# Substitutions in a minibinder against a Clostridium ACT domain protein

The target was an ACT domain protein from Clostridium. Its site comprised strand residues, including I64, R102 and Y130 to D133, the adjoining S127–Q129 loop, and an acidic stretch from D177 to D181.

Target sequence: MTNFDNMMNNMCCNFDDRIEDMCCNFDDTMDDMCCRHSDMDDDCPNHDNCNRSNFRTTIRTEFIIKASPQTICNVLQELCGQEVRIDGYSIQSICDGCSVFRFVVGDSDCQSITDIQLARSILCDLSIQYLEDAIIKVTSRDRSSLELAKLYCALQRKSHVNASYPARTCGLYFQADPIEDALNALKGGICQ

Starting binder, 63 residues: MLKLYPNDNGENFSEEELKKARELYSKASELKDKAGSEEEYEEFKKVKSIYKKFVFKTLLGLQ

The predicted pose of the binder on its target:
């Protein structure tokens, strides 16, 4: 258990409050969908075999950074120190000495605003430029495994998949664009 | 939408690149707020894709 002073120190840096003119054009007035709203997984009781899926989709926040291996290591160490869990990640080498590190924080099917705010604070404290984007988490409604081939093929037909990686809490992440078309492809195309 | 959070060290992205990203973001956001028809919403989706491609290919250096 961190003491009160450590908690205050962990929440000291908030660049959003202090350097708003550098970030105001990219504010976070956003359309993140949160599974804490009861309206999201399309659990419709009126169902047929083609209108019913074995899986559920939710929208999560993906953090994306371009960084050296040492910087990625520092981020991982700070996330661990703040007990922020990573539910999914990808590290892709793109040049000598740099990689793209994608990650989703949390350890449940619901996105935690506390984990998101801690991740933002860590990146801010390390002076790292970062991106947030919406990413699709696909989970199985039953204990059956998700079929990657069916999911990817349905997605690539209607969208462009920029990244995919497993979720630690069971499931698959798909970063797809346009995300609206990707979601529609998953709702309608899997029965085929 | 893809959100960019630049920090003050100044080395990761040039001001020209950031300005272009902000312009594309603003255009996509305006189209989203004003879209009332399917054609207008499709235009929003196209501009949002252009913005995301710019960020991934140019700012991040991805293929």
């Amino acid at each position: 258990m961190t003491n009160f002073d450590n908690m205050m120190n962990n929440m000291c840096c908030n660049f959003d409050d202090r350097i708003e003119d550098m970030c105001c054009n990219f504010d976070d007035t956003m359309d993140d969908m949160c599974c804490r709203h009861s309206d999201m997984d399309d659990d419709c009781p009126n169902h047929d075999n083609c209108n019913r899926s074995n899986f559920r989709t939710t929208i999560r926040t993906e953090f994306i950074i371009k960084a050296s291996p040492q910087t990625i290591c520092n981020v991982l160490q700070e996330l661990c120190g703040q007990e922020v869990r990573i539910d999914g990640y990808s590290i892709q080498s793109i040049c000598d000495g740099c990689s793209v590190f994608r990650f989703v924080v949390g350890d449940s099917d619901c996105q935690s605003i506390t984990d998101i705010q801690l991740a933002r604070s860590i990146l801010c404290d390390l002076s790292i430029q970062y991106l947030e984007d919406a990413i699709i988490k696909v989970t199985s409604r039953d204990r059956s495994s998700l079929e990657l081939a069916k999911l990817y093929c349905a997605l690539q037909r209607k969208s462009h998949v920029n990244a995919s990686y497993p979720a630690r809490t069971c499931g698959l992440y798909f970063q797809a664009d346009p995300i609206e078309d990707a979601l529609n492809a998953l709702k309608g195309g899997i029965c085929q | 939408m893809l959100k960019l959070y630049p920090n003050d060290n100044g080395e990761n992205f040039s001001e020209e690149e950031l300005k272009k990203a902000r312009e594309l973001y603003s255009k996509a956001s305006e189209l989203k707020d004003k879209a009332g028809s399917e054609e207008e919403y499709e235009e929003f989706k196209k501009v949002k894709s252009i913005y995301k491609k710019f960020v991934f290919k140019t700012l991040l250096g991805l293929q």

All structures and binding outcomes were computed, with no affinity measurements behind them. Each variant was built from and compared with the best design so far, called the parent. Substituted residues belong to the binder, and their contact partners to the target. The starting design had no reliable pose, so its contacts could not be assigned.

## G61S and L62F

These substitutions added a hydroxyl and an aromatic ring to the C-terminal loop. The binder was a weaker predicted hit than the parent. Its pose remained uncertain, leaving the decline unexplained.

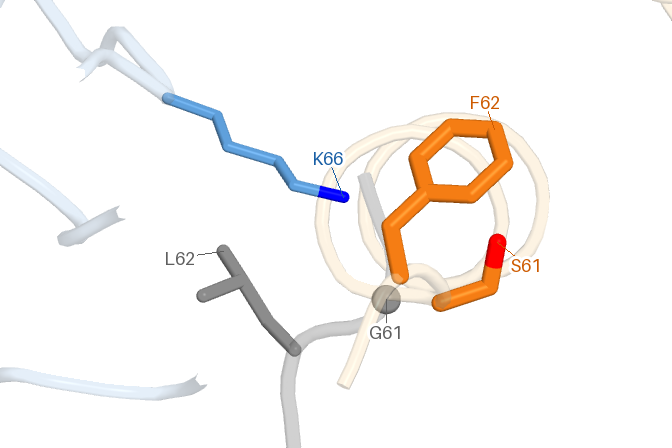
G61S and L62F near target K66, with old side chains gray, new ones orange and target residues blue. The close-ups each come from a single predicted structure, whose polar contacts are dashed; a bond that most other predictions lack is treated as absent in the text.

## Y5D

Aspartate replaced the aromatic Y5 in the binder's strand. The variant was predicted to bind less avidly than the parent. No dependable pose emerged, although aspartate's low strand propensity may have contributed.

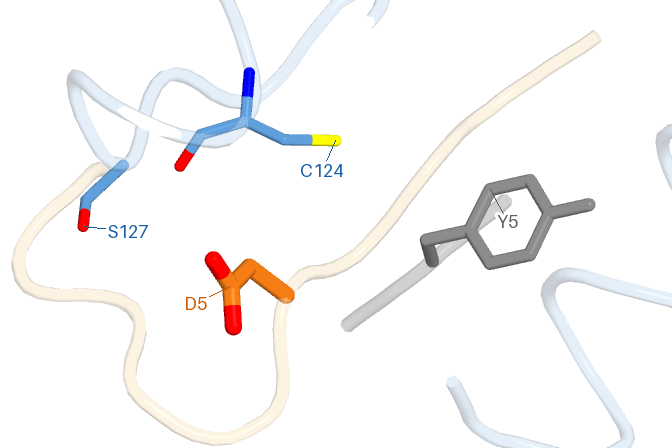
Y5D with target C124 and S127.

## F13N

The hydrophobic loop residue F13 became a small, polar asparagine. This variant was the weaker binder in the prediction, and its placement stayed unresolved.

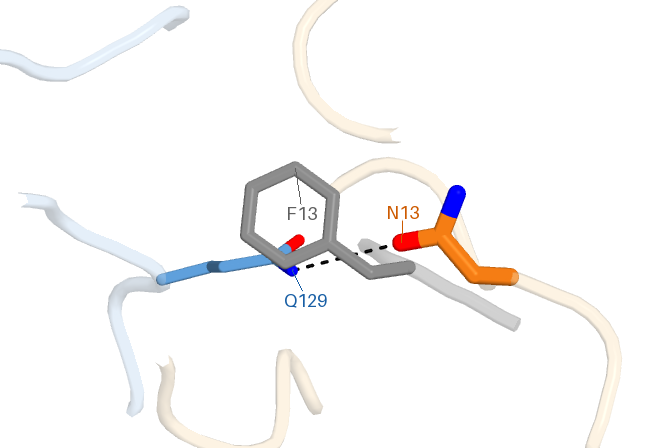
F13N with target Q129.

## K3V and L59P

Valine replaced K3 in the strand, and proline replaced L59 in helix 2. The pair gave a weaker predicted hit, again without a reliable pose. Proline may have disrupted the helix, but its effect was not isolated.

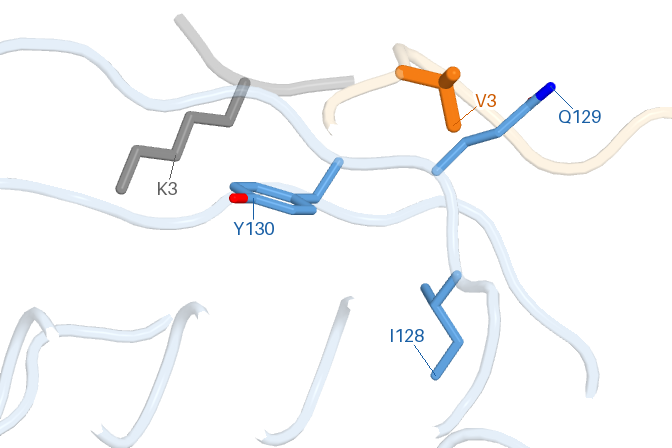
K3V with target I128, Q129 and Y130.

## Y5N, R22M and L60W

These substitutions altered the strand, helix 1 and helix 2, respectively. The variant was expected to bind less avidly than the parent. There were no trustworthy contacts to explain why.

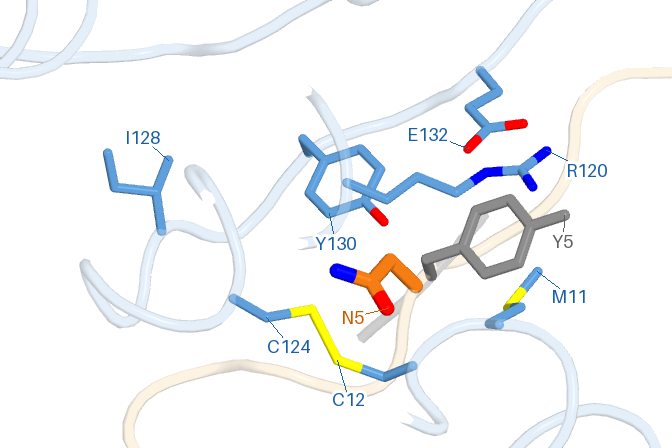
Y5N with target residues including I128, Y130 and E132.

## Y5F, S49K and L62A

This variant removed a hydroxyl from the strand, added a positive charge to helix 2 and shortened a loop side chain. It was computed to be the weaker binder and had no settled position on the target.

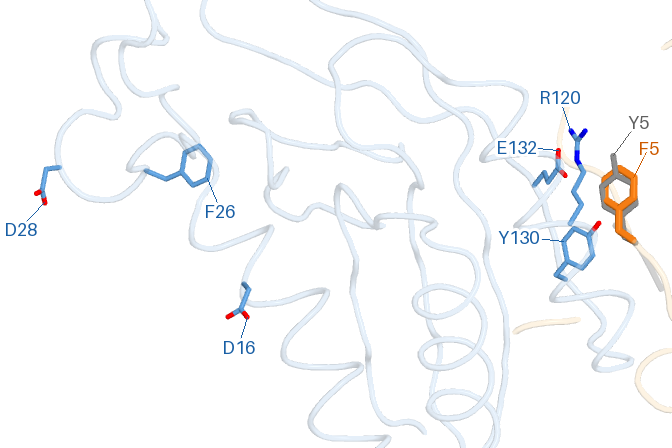
Y5F with target residues including R120, Y130 and E132.

## F56Y

A hydroxyl was added to the ring of F56 in helix 2. The binder was a stronger predicted hit and became the parent. A credible pose appeared, with Y56 hydrogen-bonded to R102 and resting against R102 and N162. Tyrosine probably suited this polar patch because it could both pack and accept a hydrogen bond from arginine.

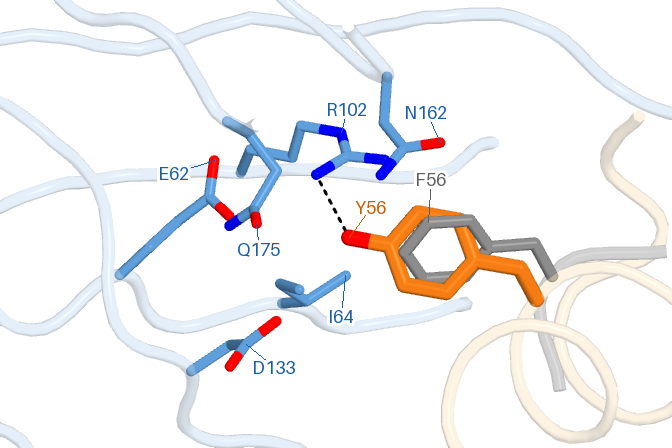
F56Y with target residues including R102 and N162.

## M1Q and L59F

The terminal M1 had grazed E132 and D133, while the backbone of L59 had hydrogen-bonded to K66. The variant was predicted to bind less avidly. Its pose became unreliable, and neither substitution could be singled out as the cause.

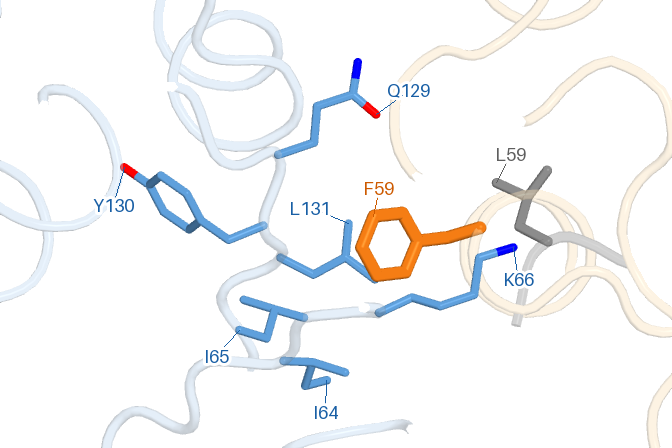
L59F with target residues including I64, K66 and L131.

## K3G, D8G and L60N

K3 had paired backbone to backbone with E132, the loop residue D8 had lacked a stable partner, and L60 had packed against I64 and L131. The variant was by far the weaker predicted binder, with no dependable pose. Glycine may have loosened the strand, and asparagine was probably a poor match for the hydrophobic patch, but these effects were not separated.

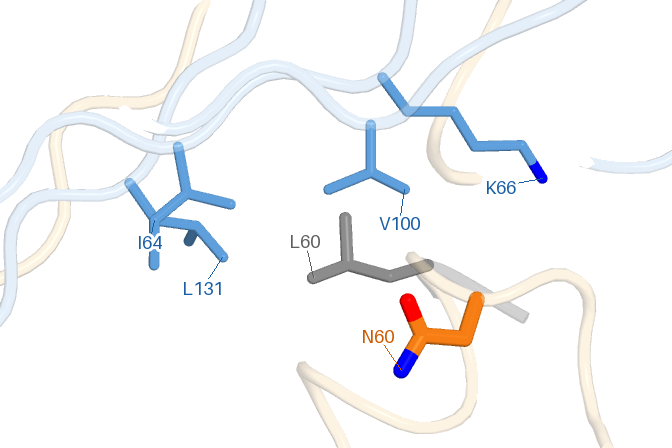
L60N with target I64, K66, V100 and L131.

## Y5H, P6T and N9E

Y5 had paired with the Y130 backbone and packed against Y130 and E132. In the following loop, P6 had brushed Q129 and N9 had rested on S127. The binder was a stronger predicted hit and became the parent.

In a shifted pose, H5 kept the tyrosine's contacts and added hydrogen bonds to Y130 and E132. T6 packed against Q129, whereas E9 only skimmed S127 and L59 lost its bond to K66. The gains along Q129–E132 plausibly outweighed the losses, though no single substitution could be credited.

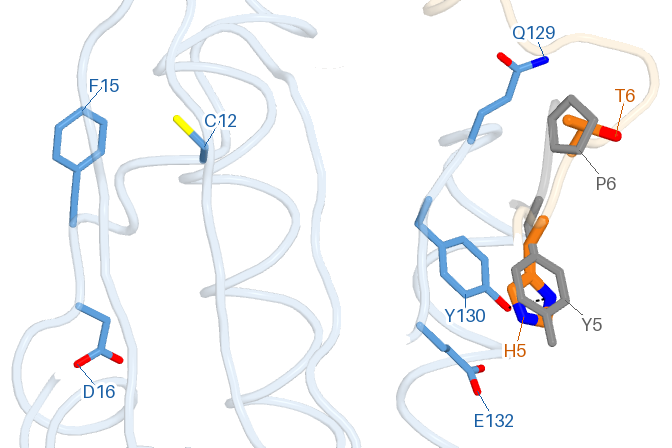
Y5H and P6T with target residues including Q129, Y130 and E132.

## L2I

L2, just before the strand, had lain against L131 and D133. The variant was expected to bind about as well as the parent, which was retained. Isoleucine kept the same partners, consistent with its similar size and hydrophobicity, although the pose shifted and binder Y41 lost its hydrogen bond to E180.

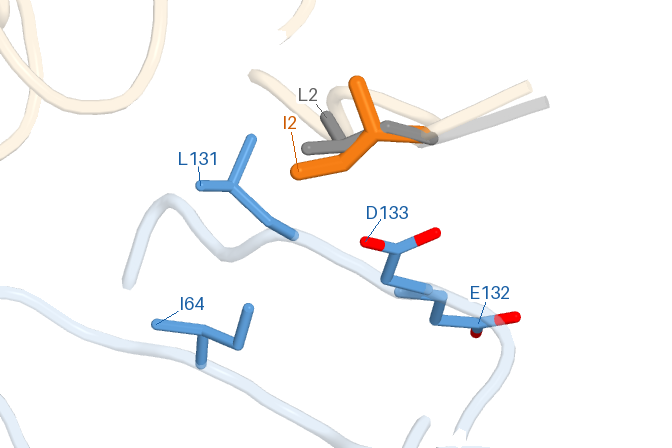
L2I with target I64, L131, E132 and D133.

## L2F and S49M

L2 had contacted L131 and D133, and S49 in helix 2 had hydrogen-bonded to D177. The variant was much the weaker binder in the prediction.

F2 kept the leucine's partners, while M49 merely packed against D177. The pose moved, breaking the Y41–E180 and K52–Q175 hydrogen bonds and the K45–D181 salt bridge (binder residues first). A new N7 bond to the S127 backbone and a K52–D177 salt bridge apparently did not compensate. Either larger side chain could have displaced helix 2.

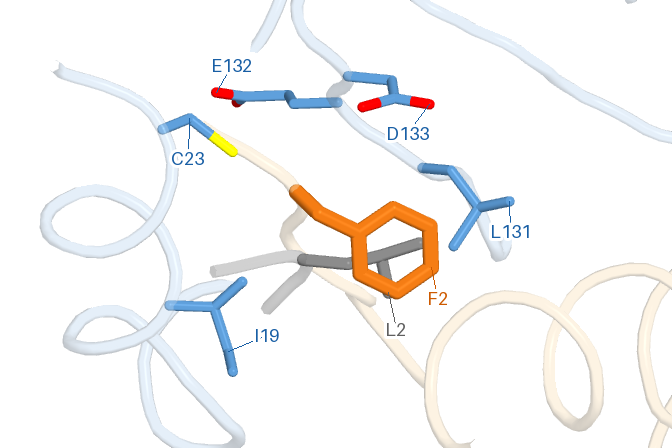
L2F with target residues including L131, E132 and D133.

## H5N, N12M and F13Y

H5 had engaged Y130 and E132. In the loop, N12 had hydrogen-bonded to the K66 and Q129 backbones, and F13 had packed against Q129 and bonded to it through its own backbone. The binder was a weaker predicted hit.

The pose shifted, and N5 retained only backbone pairing and packing with Y130. M12 leaned on K66 and Y13 on Q129, both without the earlier hydrogen bonds. These combined polar losses probably explained the decline.

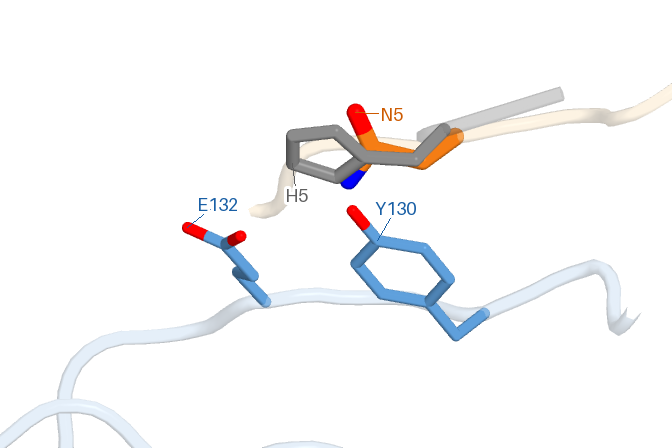
H5N with target Y130 and E132.

## G36K and K48R

G36, in a loop, had no persistent target contact, while K48 in helix 2 had formed a salt bridge with E180. The variant was predicted to bind far more avidly and became the parent.

R48 kept the salt bridge, K36 found no steady partner, and binder K45 gained packing against P178. These small changes did not account for so large a gain. Arginine's broader hydrogen-bonding group or the added positive charge may have suited the acidic surface, but neither substitution was tested alone.

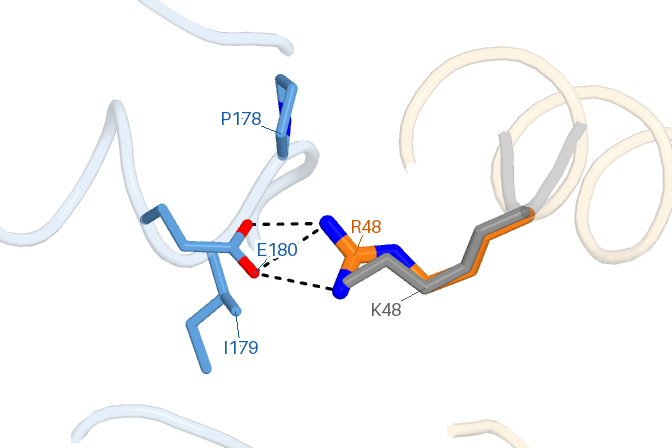
K48R with target P178, I179 and E180.

## H5Y

Besides its backbone pairing, H5 had packed against and hydrogen-bonded to Y130 and E132. Restoring tyrosine gave a predicted binder neither stronger nor weaker, and histidine was retained. Y5 lost the side-chain bond to Y130 but preserved the rest, suggesting that either polar ring suited this position.

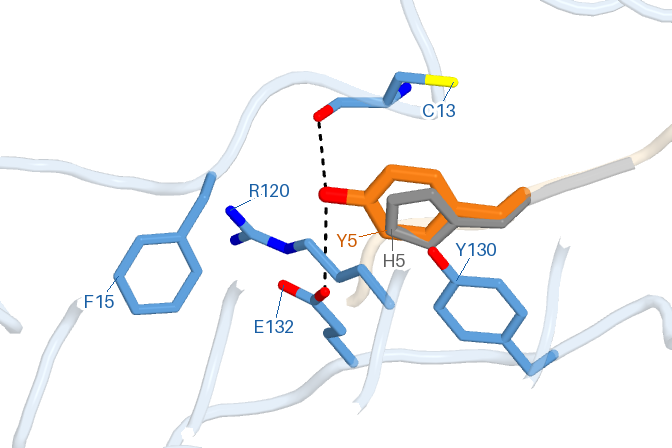
H5Y with target residues including Y130 and E132.

## L62F

L62 had packed against V100. The binder with phenylalanine was a weaker predicted hit. F62 still reached V100, but the pose shifted: binder Y56 lost its hydrogen bond to R102, E9 its bond to S127, and F13 its packing on Q129. Y56 gained packing against I64 and L131, as did K3 against E132. The larger ring probably pushed the binder away from better polar contacts.

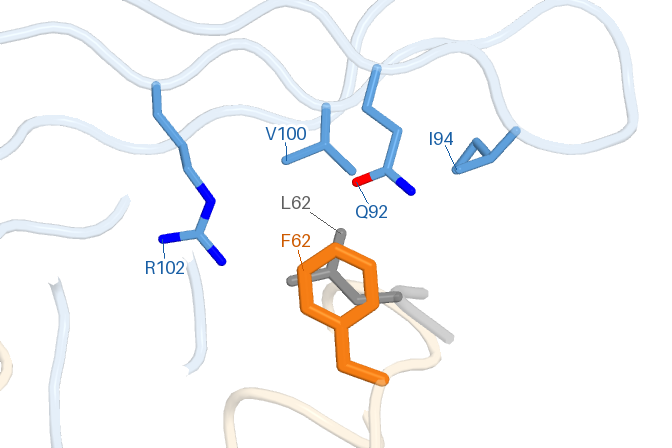
L62F with target Q92, I94, V100 and R102.

## L2I and T6P

L2 had rested against L131 and D133, and T6 against Q129. The variant was expected to bind less avidly and was not carried forward. I2 preserved its contacts, but P6 only grazed Q129, and binder E9 lost its hydrogen bond to S127. Because L2I had been roughly neutral in an earlier parent, proline was the likelier cause.

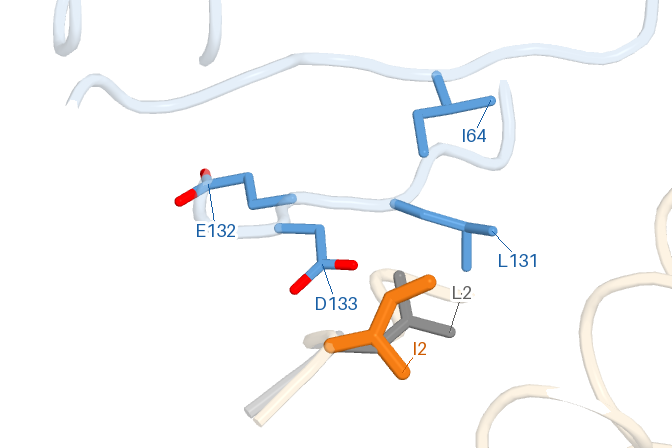
L2I with target I64, L131, E132 and D133.

## The resulting design

The best design carried Y5H, P6T, N9E, G36K, K48R and F56Y. It was predicted to bind far better than the starting design, through a confidently modelled interface.

Final binder: MLKLHTNDEGENFSEEELKKARELYSKASELKDKAKSEEEYEEFKKVRSIYKKFVYKTLLGLQ

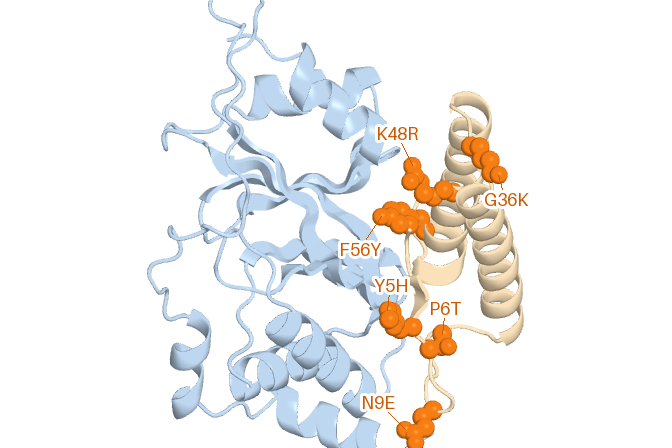
The final complex, with the target pale blue, the binder pale orange and side chains that differ from the start as orange spheres.

## What the predictions favored

At the target's Y130–E132 strand, the predictions favored backbone pairing through binder positions 3 and 5, with histidine or tyrosine at 5. Binder T6, N7, E9, N12 and F13 covered the neighboring S127–Q129 loop, largely with polar side chains.

Tyrosine at binder position 56, bonded to target R102, was the only improvement traced to a single substitution. Aliphatic residues at 2, 4, 55 and 60 covered target L131, with L60 also reaching I64, and leucine was preferred to phenylalanine at 62, against V100. Helix 2 met the target's acidic residues with complementary groups: Y41 and R48 at E180, K45 at D181, and K52 at D133.

Beyond L62F, the predictions disfavored combinations that put glycine in the strand and asparagine at 60, proline at 6, bulkier residues at 2 and 49, or methionine at 12, although these effects were not isolated.